The target is a DUF4254 domain-containing protein from Nocardia, with this sequence: MTTTAVPDLAWPSQDSLLLAIRGQHIGRHPITRWAYQLGVVHTLLLDQPATVGIGCRRDRLVTAIDRWLRERAPAPHPNARPCPESVGALVDRIAAMQVRAFRLLMTRAADDPEVHDSWTSLAVLVEAYNDLVTGIDHRIYHLHTPQP

Our starting design is a minibinder of 94 residues: SIDDKYKIEIKLKPAIKDGKIKAKMIAKITNKKTGKSLKVEDVVDNKNLIKVAKDLLLNFKKKFNASESTAQEVSDVFLVRLTRKYAKFLKALQ

Structure prediction before any mutation:
């Protein structure tokens, strides 16, 4: 029954993340809520690329993810290395690739190499998410913040 | 959740086909209320993974007389899970 005085970092599972981007089981987790909105953003980028402010909206979502994590991730070990990519940026890339992969699946022939390539790329990004989460939880990575 | 209505099982195991290690996919979708099921076993690689998945999902829609909304939700869940499992399978072979 006790809540901790230190926030527990609960990562969405890869399934929860991907389903949220699709607008399915969005849930209450801040990351899946922002991932859903990134799915909307990337759908608009495909369908209406001239939408005013879409790049700014995307950037705010990436920043929101990274800021939320900065407040909650465990302190890294002294020998921790920087994440290869910010978590927000990785979620953005996953959302972009998932939107593209489903569009190709619905519009191309099953043997089109772009269909297979996009789904393979999505799978690689999802595994990168798992590796990144594990590295942060084990304090092997310190959070990457986009800098000049 | 679609898991309230359907049980979606996907397993990938190593298999030897044409002298190469490939993935044997064992996928089963079961209606939890009726027990009716659809099962596919096939050896998959990068060239046929999506085709095998699309065929199974089309057969699911027909066999279970699923609404468009239900077929869409099952398809999303199945494809997400299959893609993740296939990526993990390939990574484990390296």
């Amino acid at each position: 029954m006790t809540t901790t005085a230190v926030p527990d970092l609960a990562w969405p599972s890869q399934d929860s993340l991907l389903l949220a981007i699709r607008g399915q089981h969005i849930g209450r987790h801040p990351i899946t809520r922002w991932a859903y909105q990134l799915g909307v953003v990337h759908t608009l980028l495909l369908d209406q690329p001239a939408t005013v402010g879409i790049g700014c909206r995307r950037d705010r979502l990436v920043t929101a993810i990274d800021r939320w994590l900065r407040e909650r991730a465990p302190a890294p070990h002294p020998n921790a290395r920087p994440c290869p990519e910010s978590v927000g940026a990785l979620v953005d890339r996953i959302a972009a690739m998932q939107v593209r992969a489903f569009r190709l699946l619905m519009t191309r022939a099953a043997d089109d190499p772009e269909v297979h390539d996009s789904w393979t790329s999505l799978a690689v990004l999802v595994e990168a998410y798992n590796d990144l989460v594990t590295g942060i939880d084990h304090r092997i990575y310190h959070l990457h913040t986009p800098q000049p | 959740s679609i898991d309230d209505k359907y049980k979606i099982e996907i397993k990938l195991k190593p298999a030897i086909k044409d002298g190469k290690i490939k993935a044997k996919m064992i996928a089963k979708i079961t209606n939890k209320k009726t027990g009716k099921s659809l099962k596919v076993e096939d050896v998959v690689d990068n060239k046929n993974l999506i085709k095998v998945a699309k065929d199974l999902l089309l057969n699911f829609k027909k066999k279970f007389n699923a609404s468009e909304s239900t077929a869409q939700e099952v398809s999303d869940v199945f494809l997400v899970r299959l893609t993740r499992k296939y990526a993990k399978f390939l990574k484990a072979l390296q």

Every structure and every verdict on binding here comes from prediction, and none has been measured.

In the first step, with the starting design as our reference, we change binder Lys91 to Glu. The edit leaves the predicted complex about as stable as before. Neither side chain, out on the binder's second helix, keeps a steady contact with the target, which may be why reversing the charge matters so little. We keep Lys91.

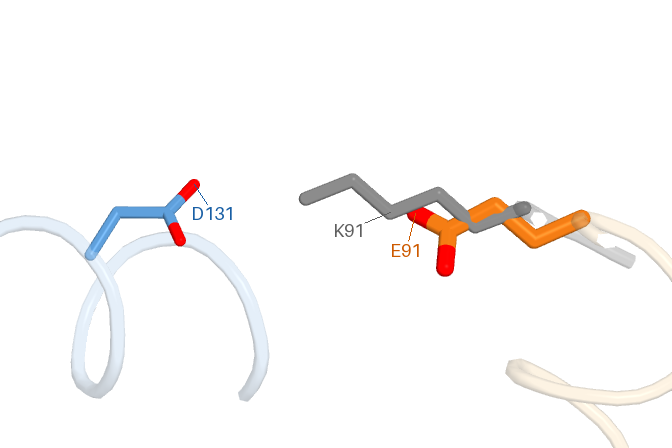
Binder Lys91 to Glu is shown near target Asp131, with the old side chain in gray, the new one in orange and the target residue in blue. Throughout, dashed lines are the polar contacts of just the one model drawn; the description keeps to bonds found in a majority of the models.

Next, on the same helix, we take binder Val77 to Leu. Under this edit, the predicted affinity hardly moves. Valine rests against target Leu19, and so does leucine, so one greasy side chain seems to stand in for the other. Contacts appear elsewhere, including binder Asp76 with target Gln24, but bring no clear benefit, and Val77 stays.

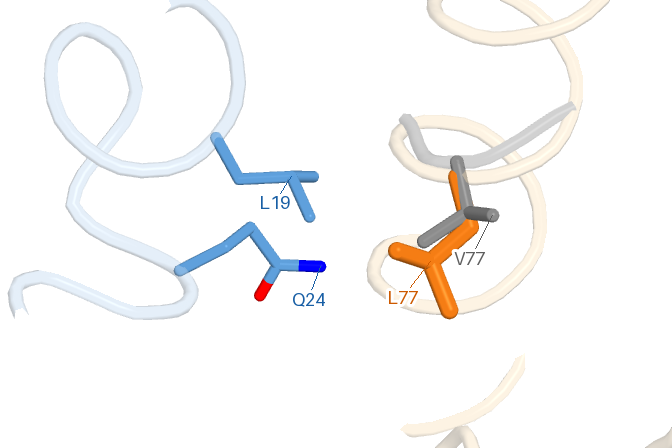
Binder Val77 to Leu is shown with target Leu19 and Gln24.

Now we change binder Lys91 to Leu. This variant is predicted to engage the target about as strongly as the reference does. Unlike lysine, the leucine settles against target Glu127, though a hydrocarbon has little to offer a carboxylate. Among other shifts, binder Arg81 loses its salt bridge to target Asp15. Position 91 looks indifferent to charge, and the reference stands.

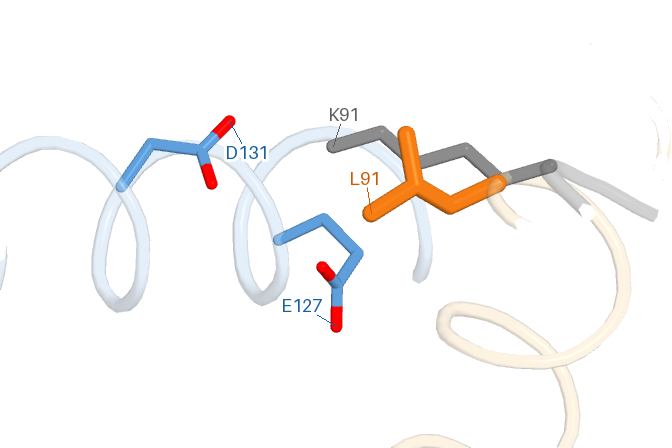
Binder Lys91 to Leu appears beside target Glu127 and Asp131.

Our next edit is binder Thr83 to Ala, on the second helix. Predicted affinity turns out far higher. Threonine lies against target Trp119 and Ala123, while alanine touches only the tryptophan. Further along, binder Gln72 gains a hydrogen bond to target Gln24, and binder Glu73 and Val77 reach target Leu19 and Asp15, respectively. Plausibly, the smaller side chain lets the whole helix seat better, and alanine also suits a helix more than branched threonine does. The Ala83 design becomes the reference.

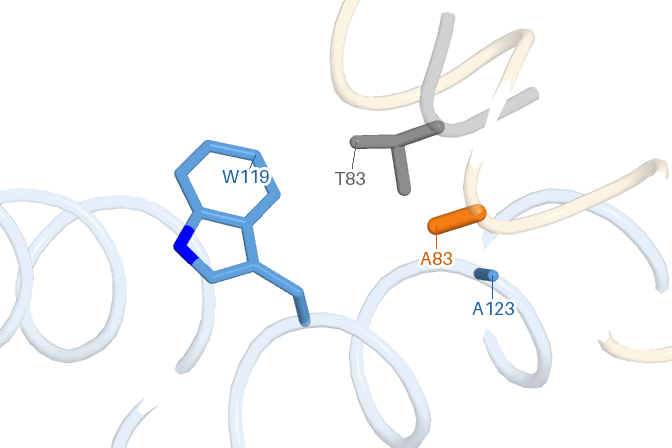
Binder Thr83 to Ala is drawn with target Trp119 and Ala123.

We move to a loop and change binder Asn46 to Glu. The edit destabilizes the modelled complex. Both residues touch target His116, so the local contact does not explain the result. The visible losses lie on the second helix, where binder Asp76 leaves target Leu19 and Phe102, and binder Leu79 also leaves that phenylalanine. We keep Asn46.

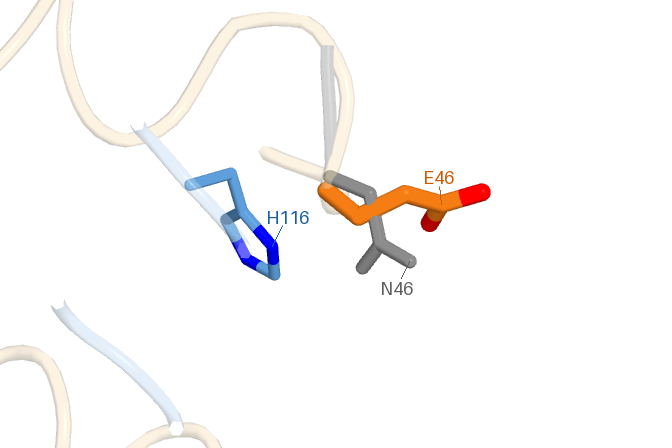
Binder Asn46 to Glu is shown next to target His116.

Back on the second helix, we take binder Ala87 to Arg. With this edit, the computed affinity moves upward. Alanine has no lasting contact, whereas arginine stretches across target Val124 and forms a salt bridge with target Glu127. There is a trade, since binder Arg84 and Lys88 give up their own bridges to that glutamate, and Arg84 also parts from target Gln14. Position 87 may simply be the better place from which to offer a positive charge. We carry Arg87 forward alongside Ala83.

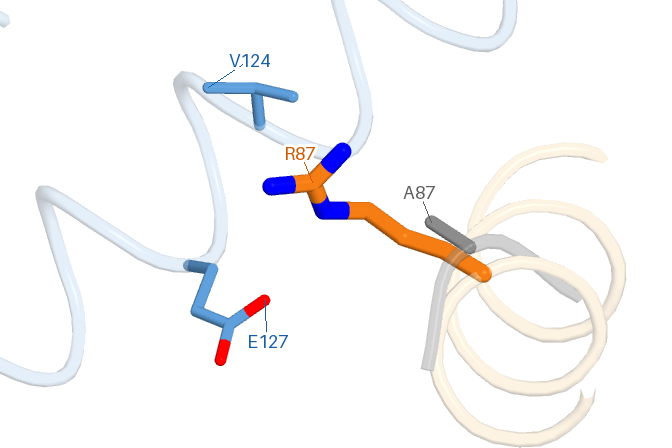
Binder Ala87 to Arg appears with target Val124 and Glu127.

Now consider binder Val77 to Phe. This variant is expected to engage the target far less strongly than the reference does. Valine sits against target Asp15 and Leu19, but with phenylalanine the binder cannot be placed reliably, so we have no new contacts to read. Since leucine was tolerated earlier, a reasonable inference is that the site accepts a little extra bulk but not a rigid aromatic ring. Val77 stays.

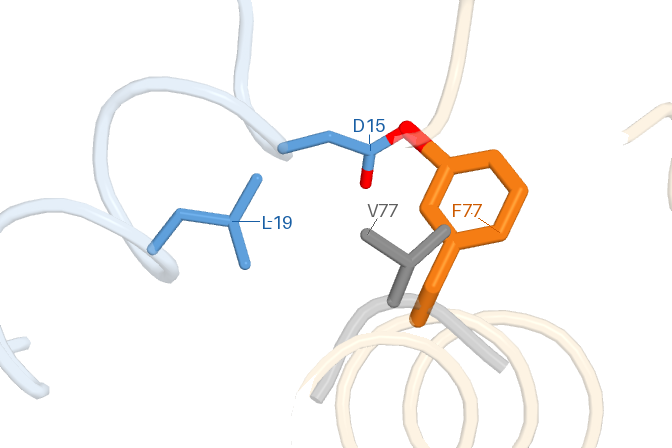
Binder Val77 to Phe is drawn with target Asp15 and Leu19.

Two residues along, we change binder Leu79 to Ile. Modelled affinity comes out lower. Leucine touches both Phe102 and Trp119 of the target, and isoleucine keeps only the tryptophan. Binder Asp76 also slips away from target Leu19 and Phe102. These two side chains have the same atoms, but isoleucine branches closer to the backbone, and that shape probably spans the two rings less well. We keep Leu79.

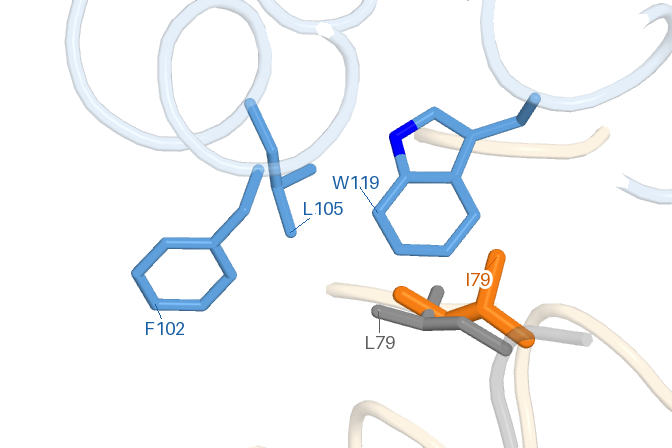
Binder Leu79 to Ile is shown among target Phe102, Leu105 and Trp119.

Next door, we take binder Val80 to Arg. The edit is predicted to destabilize the complex severely. Valine nestles among target Leu18, Trp119, Leu122 and Val126, a thoroughly hydrophobic pocket. With arginine, no trustworthy arrangement of the two proteins emerges. Most likely the pocket can neither house so long a side chain nor pay the cost of burying its polar end. The reference is unchanged.

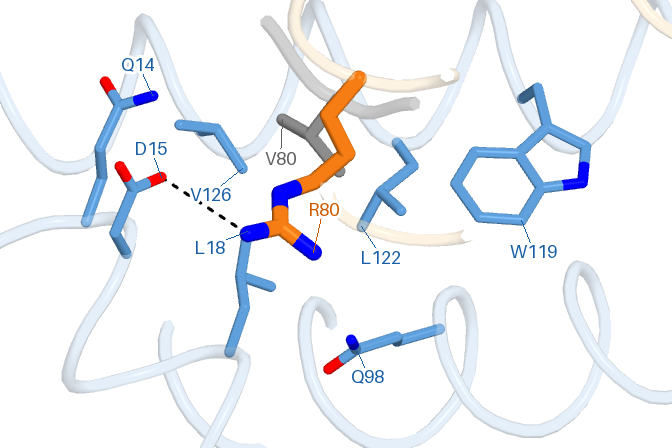
Binder Val80 to Arg is shown with target residues including Leu18, Trp119, Leu122 and Val126.

Near the end of the second helix, we change binder Ala92 to Glu. Under this edit, the expected affinity stays about where it was. Neither residue holds on to the target, and the new charge presumably faces water. Binder Arg87 nestles closer to target Glu127, with no evident gain, so we keep Ala92.

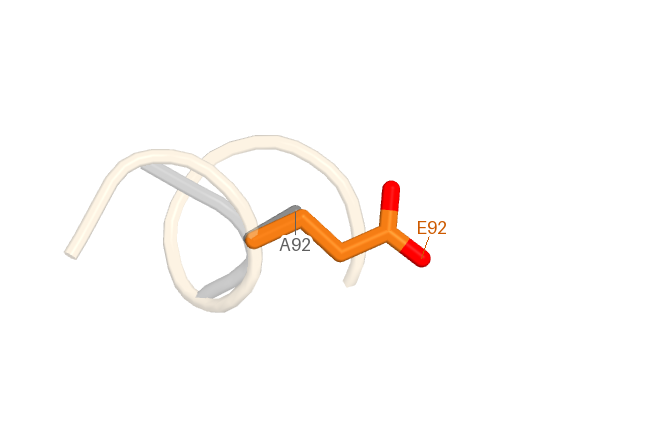
Binder Ala92 to Glu is shown with no target residue close enough to draw.

We return to the loop for binder Asn46 to Pro. In the prediction, this variant engages the target far more weakly than the reference does. Where asparagine leans on target His116, proline makes a backbone hydrogen bond to it. Nearby, binder Ile50 trades target Val115 for His116, and binder Asp76 again loses target Leu19 and Phe102. These shifts do not readily explain so large a drop. Asparagine can adopt backbone shapes that are less comfortable for glutamate and closed to proline, and the loop may need one of them. Asn46 stays.

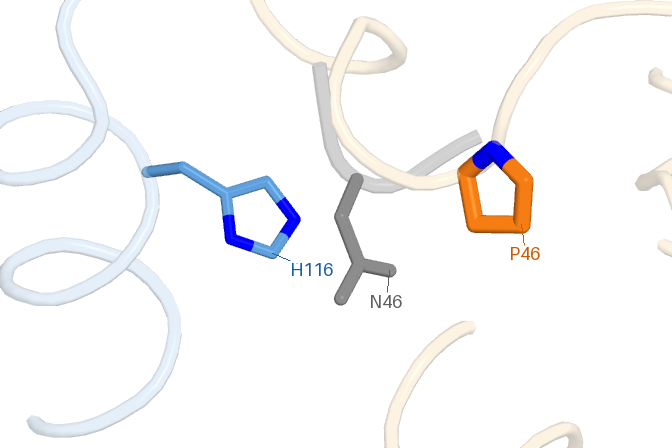
Binder Asn46 to Pro appears beside target His116.

Early in the second helix, we take binder Ala71 to Phe. Computed affinity turns out higher. Alanine makes no regular contact, but the ring reaches target Phe102 and Met106, both good partners for an aromatic group. Binder Ile2, Ile50 and Ser69 also pick up contacts, while binder Asp76 stops pressing against target Leu19, Arg22 and Phe102. Covering the hydrophobic patch seems to outweigh those losses. Phe71 joins Ala83 and Arg87 in the reference.

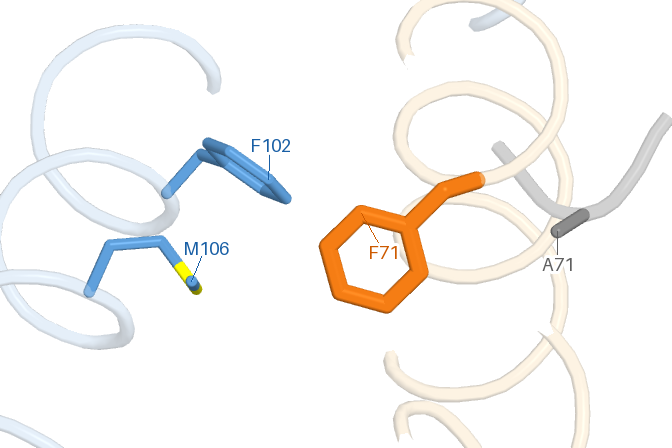
Binder Ala71 to Phe is drawn with target Phe102 and Met106.

The next step changes binder Val80 to Asn. This greatly destabilizes the predicted complex. Asparagine still touches target Leu18 and even makes a hydrogen bond to target Gln98, but it abandons target Trp119, Leu122 and Val126. Binder Phe71 also comes away from target Phe102. Asparagine is close to valine in size, so taken with the arginine result, this suggests that the pocket needs a nonpolar occupant. We keep Val80.

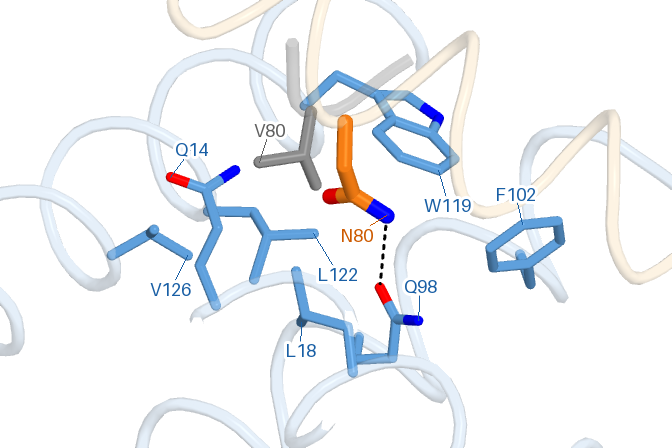
Binder Val80 to Asn is shown with target residues including Leu18, Gln98, Trp119, Leu122 and Val126.

On the first helix, we take binder Lys51 to Arg. With this edit, the modelled affinity holds roughly level. Both long, positive side chains lie against target Ala110, and nothing else in the interface changes. Arginine's larger head group apparently finds no extra partner, and Lys51 stays.

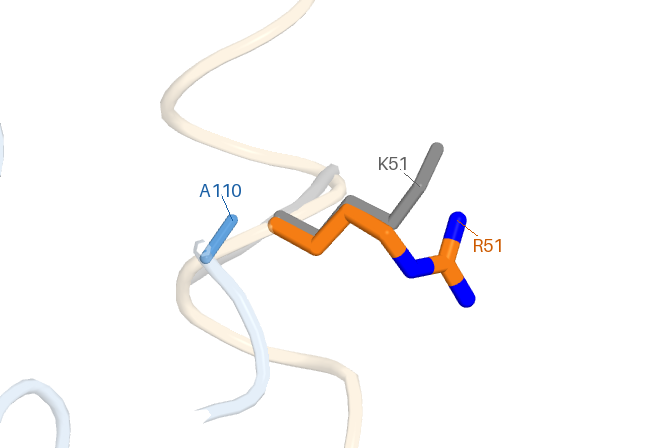
Binder Lys51 to Arg appears next to target Ala110.

On the second helix, we change binder Glu73 to Thr. This variant is predicted to hold the target about as firmly as the reference does. Glutamate touches target Leu19, Arg22, Gln24 and His25, with a hydrogen bond to the histidine. Threonine keeps all but the histidine, while binder Ser69 forms a hydrogen bond to target Gln24. The bond to target His25 therefore looks dispensable, but with nothing gained we keep Glu73.

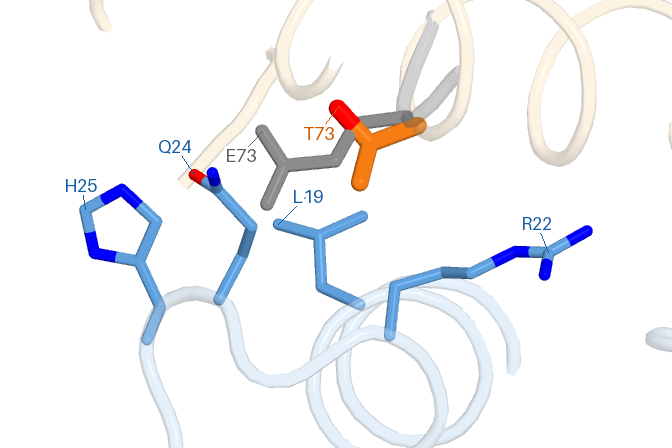
Binder Glu73 to Thr is drawn with target Leu19, Arg22, Gln24 and His25.

Then we take binder Glu73 to Ser. Predicted affinity turns out essentially unchanged. Of glutamate's partners, serine retains only target Gln24, and binder Ser69 no longer rests against that residue. So a well-connected side chain can contribute little, perhaps because its polar contacts only replace those it would make with water. The reference stands.

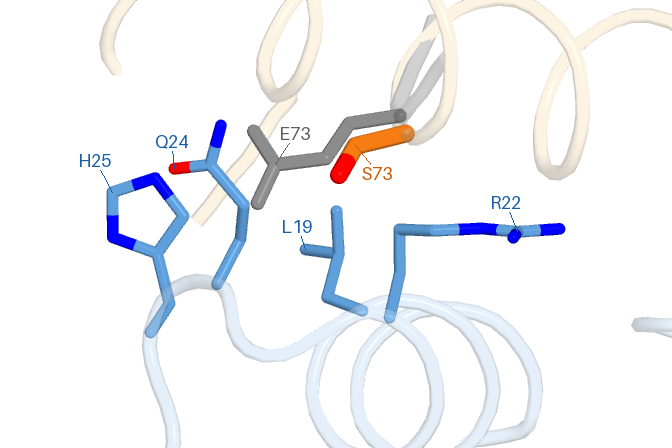
Binder Glu73 to Ser is shown with target Leu19, Arg22, Gln24 and His25.

The best design overall carries Thr83 to Ala, Ala87 to Arg and Ala71 to Phe. Its interface is confidently modelled, and it is predicted to bind far better than the start.

Here is its sequence: SIDDKYKIEIKLKPAIKDGKIKAKMIAKITNKKTGKSLKVEDVVDNKNLIKVAKDLLLNFKKKFNASESTFQEVSDVFLVRLARKYRKFLKALQ

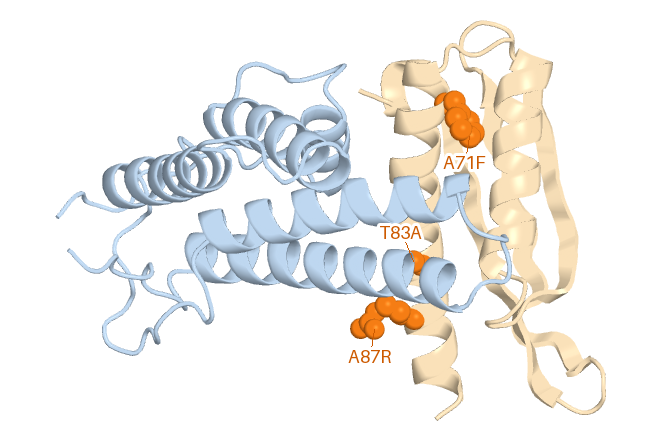
The whole final complex is shown with the target in pale blue, the binder in pale orange and the side chains that differ from the start as orange spheres.

So what does this target want from a binder? The predictions favor a helix with a closely fitted hydrophobic face. Binder position 80 needs a compact nonpolar side chain, such as valine, for the pocket of target Leu18, Trp119, Leu122 and Val126. Around it, the binder does best with leucine at 79 and a small alanine at 83, both near target Trp119, and with valine or leucine at 77. Toward the ends of the helix, the predictions reward an aromatic ring at 71 against target Phe102 and Met106, and arginine at 87 facing target Glu127.

In the final model, binder Asp76, Arg81 and Arg84 add salt bridges to target Arg22, Asp15 and Glu127, respectively, and binder Ile50 and Lys54 bring the first helix against the target, although no step tests these residues. Binder positions 51, 73, 91 and 92 tolerate the substitutions tried. What the predictions advise against in the binder is a charged or polar residue at 80, phenylalanine at 77, isoleucine at 79, threonine at 83, and glutamate or proline in place of the loop's Asn46.